Mutations in a nanobody designed against a DUF5348 domain-containing protein

The target was a DUF5348 domain-containing protein from Fibrobacter sp.

Target sequence: MEWKIEVETNCGYRINGYPLRFRIGERCLEILEIEDRWFSKGFCYFKVFTDNAKHYILKRSADTGIWSAWEVRVNS

Starting nanobody, numbered sequentially along the chain: QVQLQESGGGLVQAGGSLRLSCAASGSIYSIGIAGWYRQAPGKQRELVAHSFDDDDSYYADSVKGRFTISRDNAKNTVYLQMNSLKPEDTAVYYCNAMVWLRDGSLDYYWGQGTQVTVSS

Predicted starting complex, target first:
């Protein structure tokens, strides 16, 4: 399931910024670890582990700055 | 239920070529971001290449111009063509992938690794 999310980062508009926390609806999730990252020409991706003990893929569009999230299962 | 199976590793002389394959099996709708990493003895695992589902690719500087990542989505397989191999390319090569399943979930897998050994 895809969520459009609000993300707080350490560096606003800079391309090398890191997500610190994000909101899904009313739930705020703290990022405890950035496990991997991928950078294409159009998108930045982060695999994160959060304080609810789940893993997510966070995706930011370079063009629009809009973030999306998906829950990801690891070693399932 | 899903497995990533690497193949194509082996022993090759410097200057030679190898093609690695990573086949994903199971109830897979599509492969998302996939990649190859490598780990030499006593070193940390390092990125080699990423393949994105929009046909974009990313390469580590140490392999640019020598390695090409590609995919065949009909076969759910990702390839790494390795040309002009050097002894410093010797490592265990691991694939990983994000995989969309037919039930709508997103899973993340690592392969078990395949040894590549480049002799002088």

All structures and effects described here came from prediction rather than measurement, and real binding may differ.

The first variant, I33R, replaced a CDR1 isoleucine that packed against target Trp38 and Tyr45. With this mutation present, the binder's hold on the target was predicted to loosen greatly. No reliable binding pose emerged, possibly because a long, charged side chain is ill suited to lying against aromatic rings. The starting design remained the template.

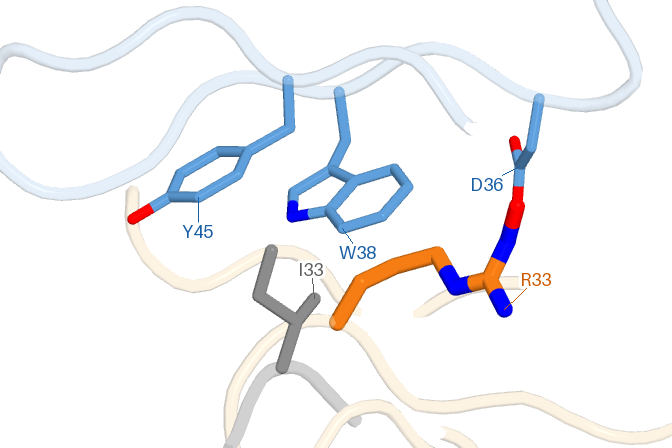
I33R, with the old side chain in gray, the new one in orange, and target Asp36, Trp38 and Tyr45 in blue. These views use one predicted model apiece and draw its polar contacts as dashes; the description keeps to bonds found in a majority of the models.

D56H altered a CDR2 aspartate that rested on target Ser40 and Lys41 and hydrogen-bonded to the Lys41 backbone. Computationally, this variant bound less favorably than the template. It could not be placed with confidence. A small, negative hydrogen-bond acceptor probably suits this lysine-bearing loop better than an imidazole ring does.

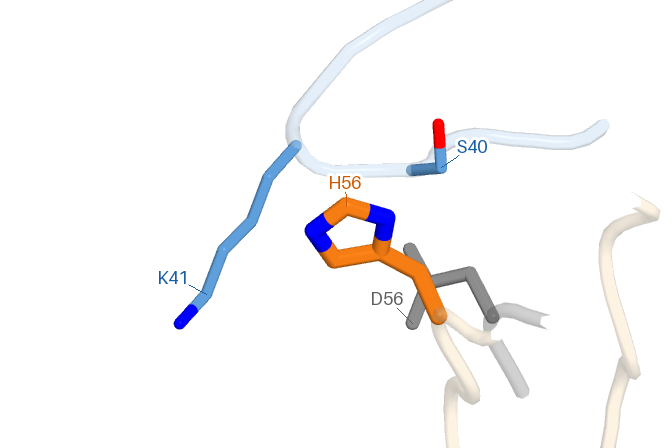
D56H beside target Ser40 and Lys41.

F52N exchanged the CDR2 phenylalanine that lay across target Trp38, Phe39, Ser40 and Tyr45. Much weaker binding was computed for this variant. Its pose was also uncertain, and a short polar amide presumably could not replace the ring on such an aromatic surface.

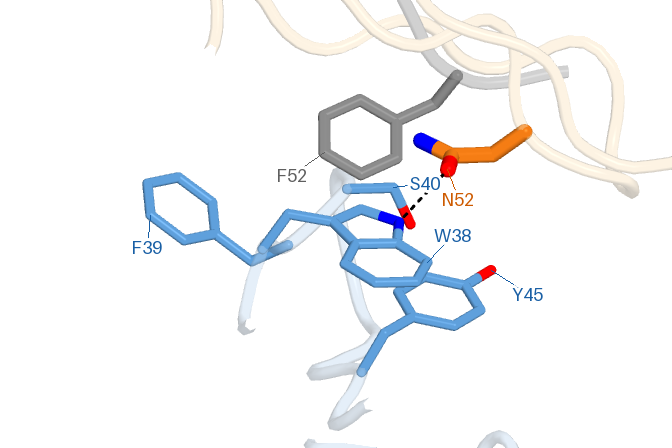
F52N with target Trp38, Phe39, Ser40 and Tyr45.

M98I changed a CDR3 methionine in contact with target Trp38 and Ile57. Predicted binding strength was higher than for the template, and this variant became the new template. Ile98 kept the same partners. Elsewhere, binder Leu106 gained packing on target Trp70 and binder Asp107 a hydrogen bond to target Asn75, while binder Tyr37 lost its hydrogen bond to target Asp36. The stiffer, branched side chain may have filled the same hydrophobic site while helping CDR3 settle against the target.

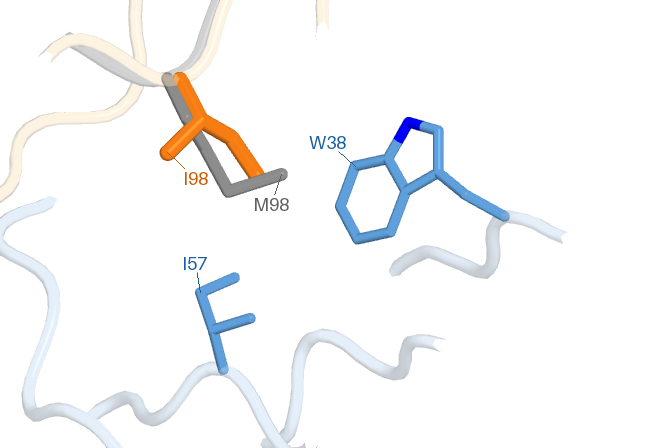
M98I beside target Trp38 and Ile57.

S105Y replaced a CDR3 serine that hydrogen-bonded to target Arg73. Modeling suggested that the binder lost much of its affinity. The tyrosine packed on Arg73 in place of that bond. Binder Asp107 lost its hydrogen bond to target Asn75, and the backbone of binder Tyr108 no longer paired with that of Arg73. The bulky ring seemed to disturb how the rest of the loop met the target strand.

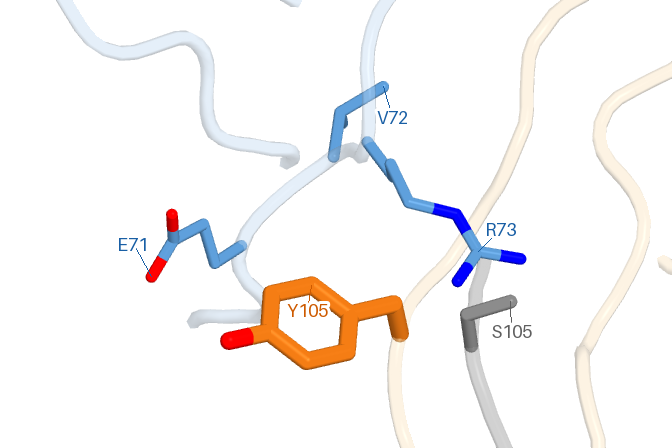
S105Y near target Glu71, Val72 and Arg73.

F52L put leucine in place of the binder ring that covered target Trp38, Phe39, Ser40 and Tyr45. Predicted affinity went down. Leucine reached the same residues, and binder Tyr37, Asp53 and Asp54 gained hydrogen bonds to target Asp36, Tyr45 and Ser40, respectively. The contacts alone did not explain the decline, although a flat ring may fit this patch more closely than an aliphatic group.

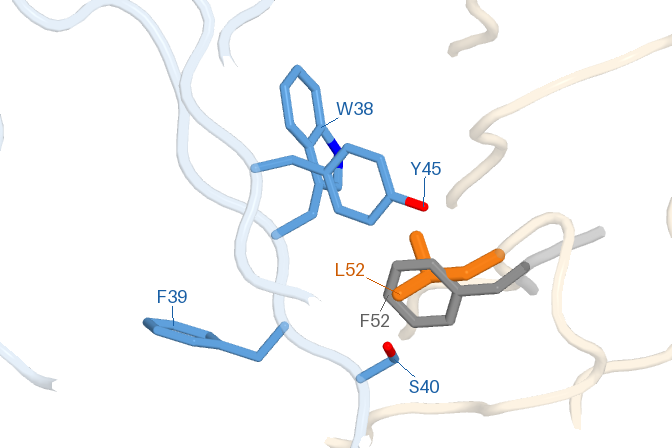
F52L with target Trp38, Phe39, Ser40 and Tyr45.

F52I substituted a beta-branched side chain for the same phenylalanine. With isoleucine there, the binder's hold was expected to loosen. Ile52 touched target Trp38, Ser40 and Tyr45 but missed Phe39, and binder Leu106 came off target Ile57. Hydrogen bonds from binder Tyr37 to target Asp36 and from binder His50 to the target Phe39 backbone apparently did not make up for the reduced packing.

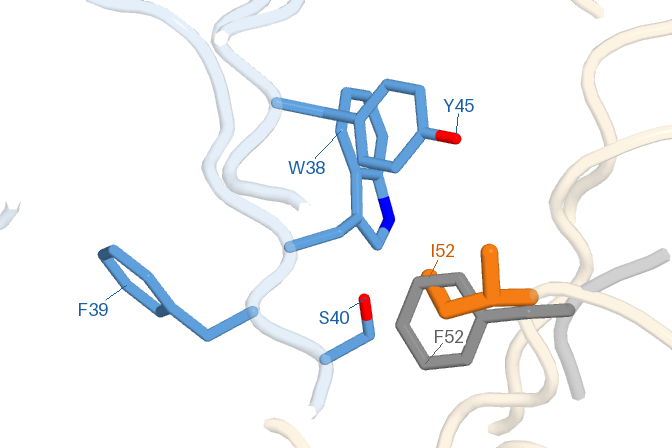
F52I with target Trp38, Phe39, Ser40 and Tyr45.

Y58E changed a CDR2 tyrosine that only grazed target Phe39. In the computation, this variant compared unfavorably with the template. Glutamate made similarly marginal contact, so the interface offered no clear explanation.

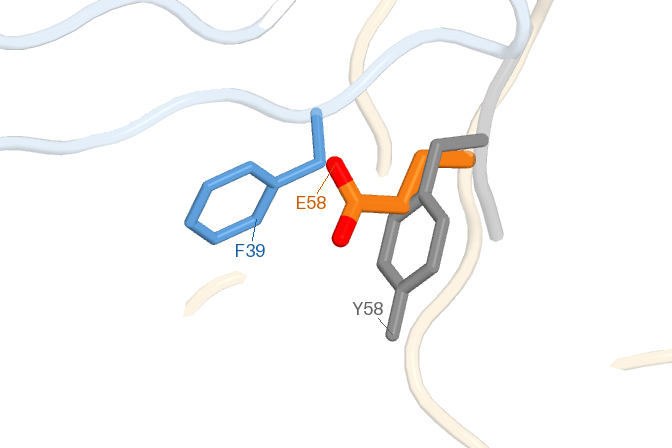
Y58E near target Phe39.

Y108E replaced a CDR3 tyrosine that hydrogen-bonded to target Asp36, packed on Trp38 and Lys47, and paired through its backbone with Arg73 and Asn75. The computed result was weaker binding. Glutamate formed a salt bridge with Lys47 and kept the Arg73 pairing and a hydrogen bond from its backbone to Asn75, but it no longer engaged Asp36 or Trp38. Binder Tyr37 regained its bond to Asp36, while binder Leu106 left target Ile57. An ion pair was probably a poor trade for a ring that both packs and donates a hydrogen bond.

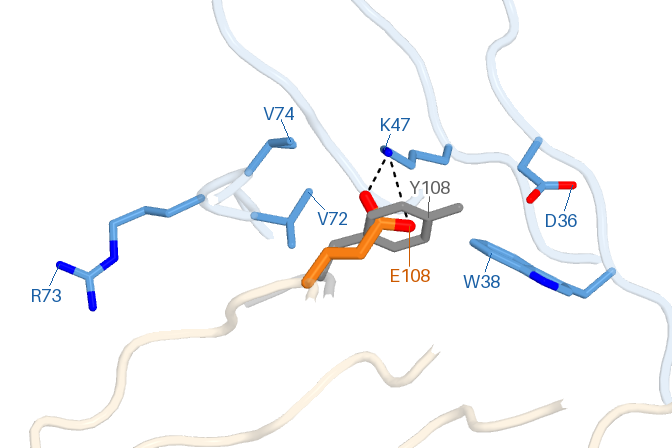
Y108E among target Asp36, Trp38, Lys47 and Arg73.

Y58V placed a small hydrophobic residue where binder Tyr58 brushed target Phe39. Binding strength in the model seemed lower than for the template. Valine also made little contact. Since charged and nonpolar replacements both fared worse, the tyrosine may have supported the binder's own structure, though the contacts could not show this.

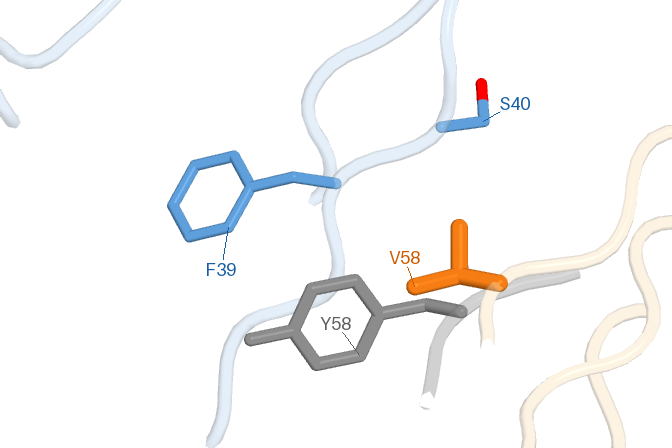
Y58V near target Phe39 and Ser40.

F52V shortened the binder side chain that spanned target Trp38, Phe39, Ser40 and Tyr45. Modeling indicated that the binder lost affinity. Valine reached only Ser40 and Tyr45, and binder Leu106 lost contact with target Ile57, although the bond from binder Tyr37 to target Asp36 returned. The aliphatic replacements had all cost less than asparagine, suggesting that hydrophobicity supplied part of the phenylalanine's contribution and its ring the rest.

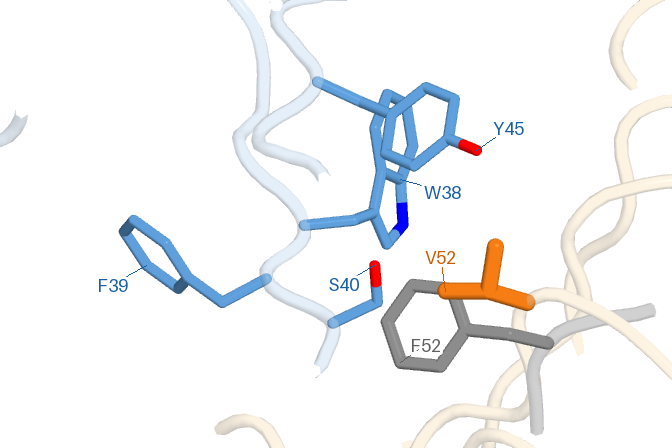
F52V with target Trp38, Phe39, Ser40 and Tyr45.

Y109M changed a CDR3 tyrosine that packed on target Asn75. Predicted affinity went up, and the mutation joined M98I in the template. Methionine scarcely touched Asn75, so no new contact accounted for the gain. A slimmer, flexible side chain may simply have been easier to accommodate beside the end of the target chain.

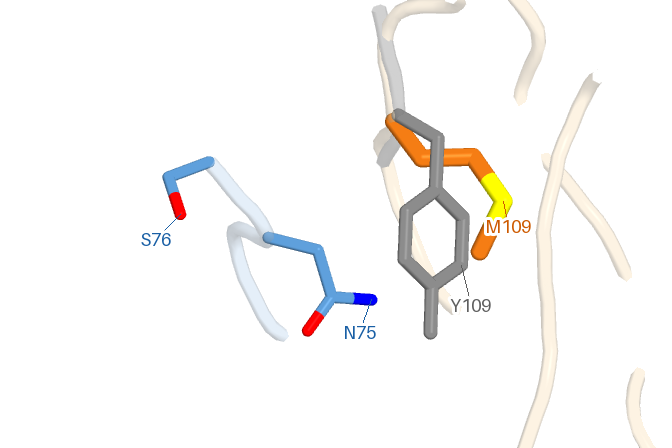
Y109M near target Asn75 and Ser76.

I33W introduced a large aromatic residue where the binder's isoleucine met target Trp38 and Tyr45. With tryptophan present, the hold on the target was predicted to loosen sharply. No dependable pose was obtained. Because a hydrophobic replacement fared poorly, as the charged one had, limited space seemed a likely constraint at this position.

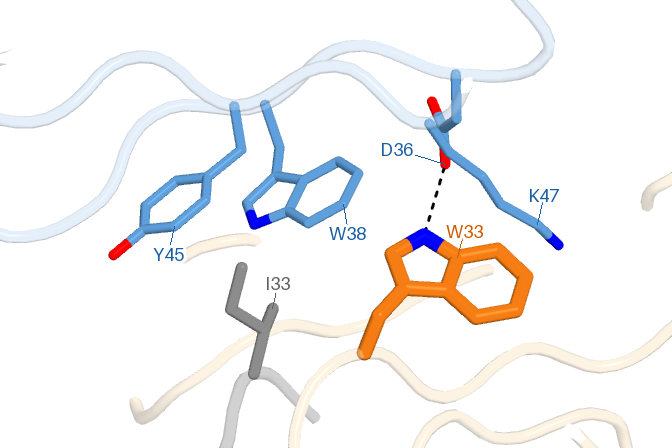
I33W with target Asp36, Trp38, Tyr45 and Lys47.

V99F enlarged a CDR3 valine that had no consistent contact with the target. Computationally, this variant bound far less favorably than the template. The phenylalanine made no consistent contact either, but binder Asp107 stopped packing on target Arg73 and binder Tyr108 lost its backbone pairing with Arg73 and Asn75. Hydrogen bonds appeared from binder Asp53, Asp54 and Gly104 to target Tyr45, Ser40 and Met1, respectively. The added bulk probably reshaped CDR3, showing how a residue could matter without touching the target.

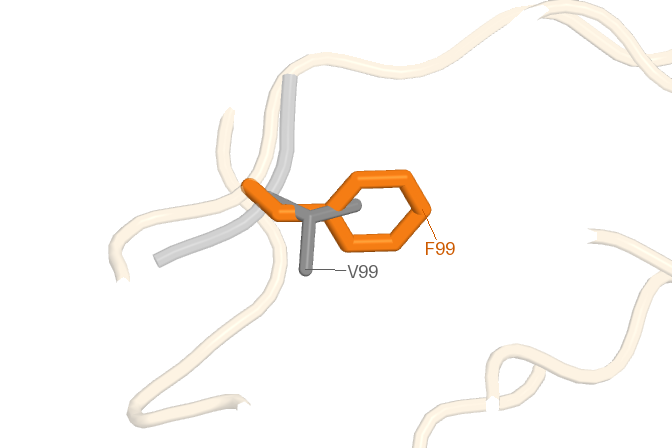
V99F, with no target residue close enough to be drawn.

I33R was next made in the M98I+Y109M template, where binder Ile33 still packed on target Trp38 and Tyr45. Far weaker binding was computed. This time a pose emerged, in which the arginine formed a salt bridge with target Asp36 and touched Trp38, while binder Asp53 and Asp54 engaged target Ser40 and Lys41. However, binder His50 came off Trp38, and binder Phe52 came off Ser40 and Tyr45. Accommodating the long side chain appeared to displace CDR2 from the aromatic patch, at a cost the salt bridge did not repay.

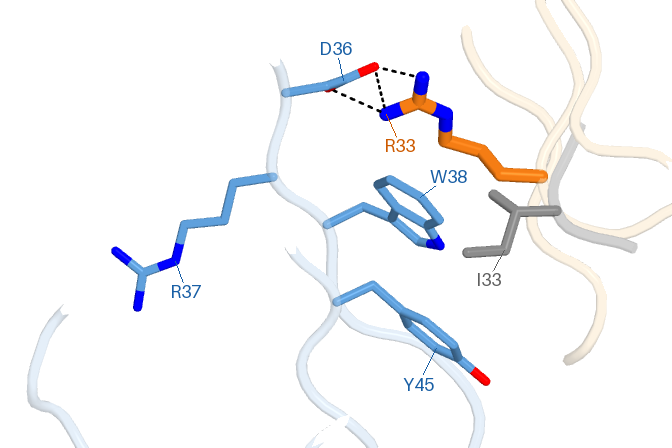
I33R with target Asp36, Arg37, Trp38 and Tyr45.

G32F added a side chain at a CDR1 glycine that made no lasting contact with the target. Predicted binding strength was higher than for the template, which now became G32F+M98I+Y109M. The new ring packed on target Tyr45, with no other change in contacts. It likely used vacant space to extend the aromatic interface while leaving neighboring binder Ile33 in place.

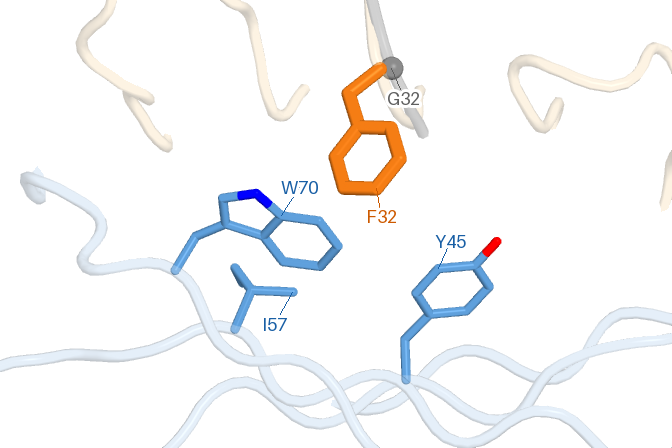
G32F near target Tyr45, Ile57 and Trp70.

F52L was then made in this template, again replacing the ring over target Trp38, Phe39, Ser40 and Tyr45. Modeling suggested a large loss of affinity. Leucine kept those partners and binder Asp53 gained a salt bridge with target Lys59, but binder Leu106 lost its packing on target Ile57. The contacts did not fully explain the size of the drop, but the ring at binder position 32 evidently did not make the one at 52 dispensable.

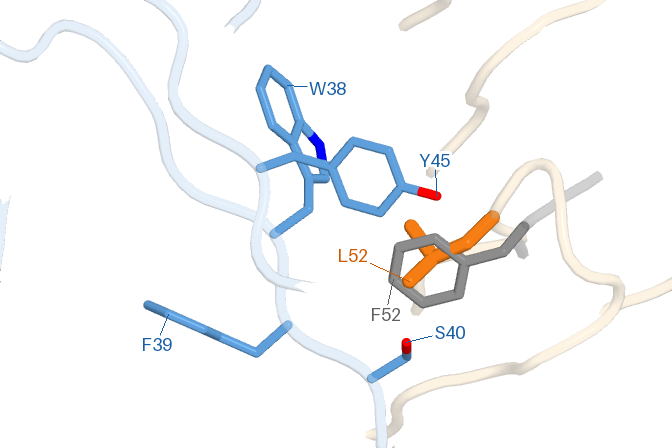
F52L with target Trp38, Phe39, Ser40 and Tyr45.

S105Y was also revisited, replacing the binder serine that still hydrogen-bonded to target Arg73. Predicted affinity fell. The tyrosine packed on target Glu71 and Arg73, binder Leu101 touched Arg73, and binder Leu106 gained backbone pairing with Glu71. Binder Tyr108, however, lost its backbone pairing with Arg73 and Asn75. In both templates, the large ring seemed to win local contacts at the expense of the loop's alignment with the target strand.

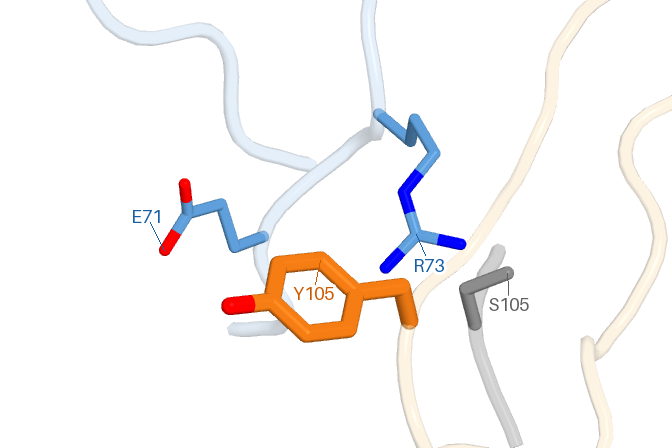
S105Y beside target Glu71 and Arg73.

Y108L replaced the binder tyrosine whose side chain engaged target Asp36, Trp38 and Lys47 and whose backbone paired with Arg73 and Asn75. With leucine there, the binder's hold was expected to loosen considerably. Only the Lys47 packing and Arg73 pairing survived at this position. Binder His50 gained a hydrogen bond to target Trp38, and binder Asp53 formed polar contacts with target Tyr45 and Lys59, apparently without compensating. Like glutamate, leucine lacked the ring and hydroxyl that probably allowed tyrosine to engage Trp38 and Asp36 together.

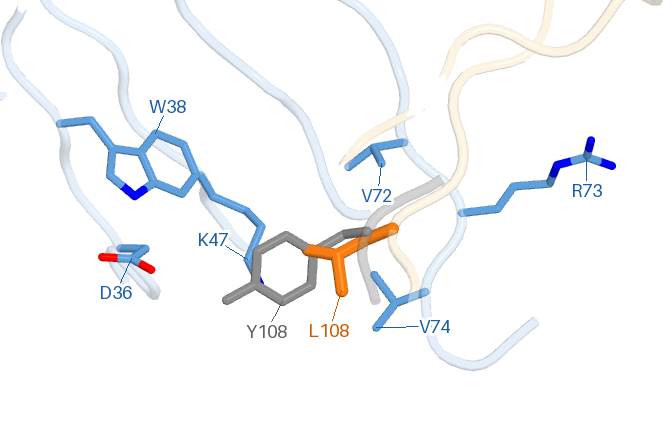
Y108L among target Asp36, Trp38, Lys47 and Arg73.

The best design overall was G32F+M98I+Y109M. It was predicted to bind far better than the starting nanobody, although confidence in its modeled interface was only moderate.

Final sequence: QVQLQESGGGLVQAGGSLRLSCAASGSIYSIFIAGWYRQAPGKQRELVAHSFDDDDSYYADSVKGRFTISRDNAKNTVYLQMNSLKPEDTAVYYCNAIVWLRDGSLDYMWGQGTQVTVSS

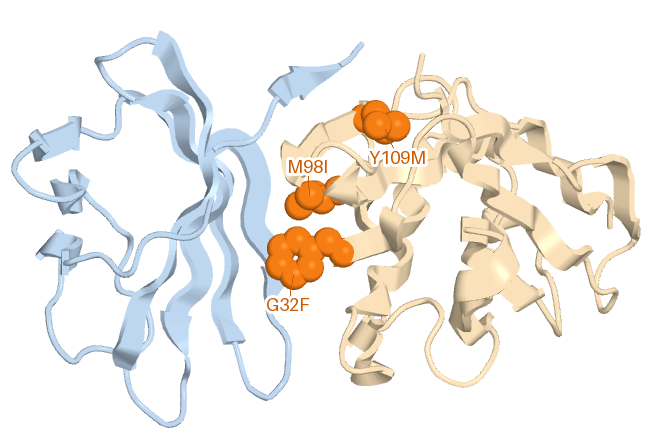
The final complex, with the target in pale blue, the binder in pale orange, and the side chains that differ from the start as orange spheres.

Taken together, the predictions favored close hydrophobic coverage of the target surface around Trp38 and Tyr45. On the binder, this meant phenylalanines at 32 and 52, compact isoleucines at 33 and 98, and a tyrosine at 108 that also hydrogen-bonded to target Asp36. Binder Trp100 and Leu106, which were not varied, extended the coverage to target Trp70 and Val72. The predictions also favored keeping the backbones of binder residues 106 and 108 paired with the target strand carrying Arg73 and Asn75, with a small serine at 105 and the salt bridge from binder Asp107 to Arg73 alongside. Binder Asp56 was preferred at the target's Ser40 and Lys41 loop, and tyrosine at binder position 58 and methionine at 109 were favored for less evident reasons. The changes to avoid, according to the models, were added bulk at binder positions 33, 99 and 105, removal of the rings at 52 and 108, and salt bridges gained at the expense of aromatic packing.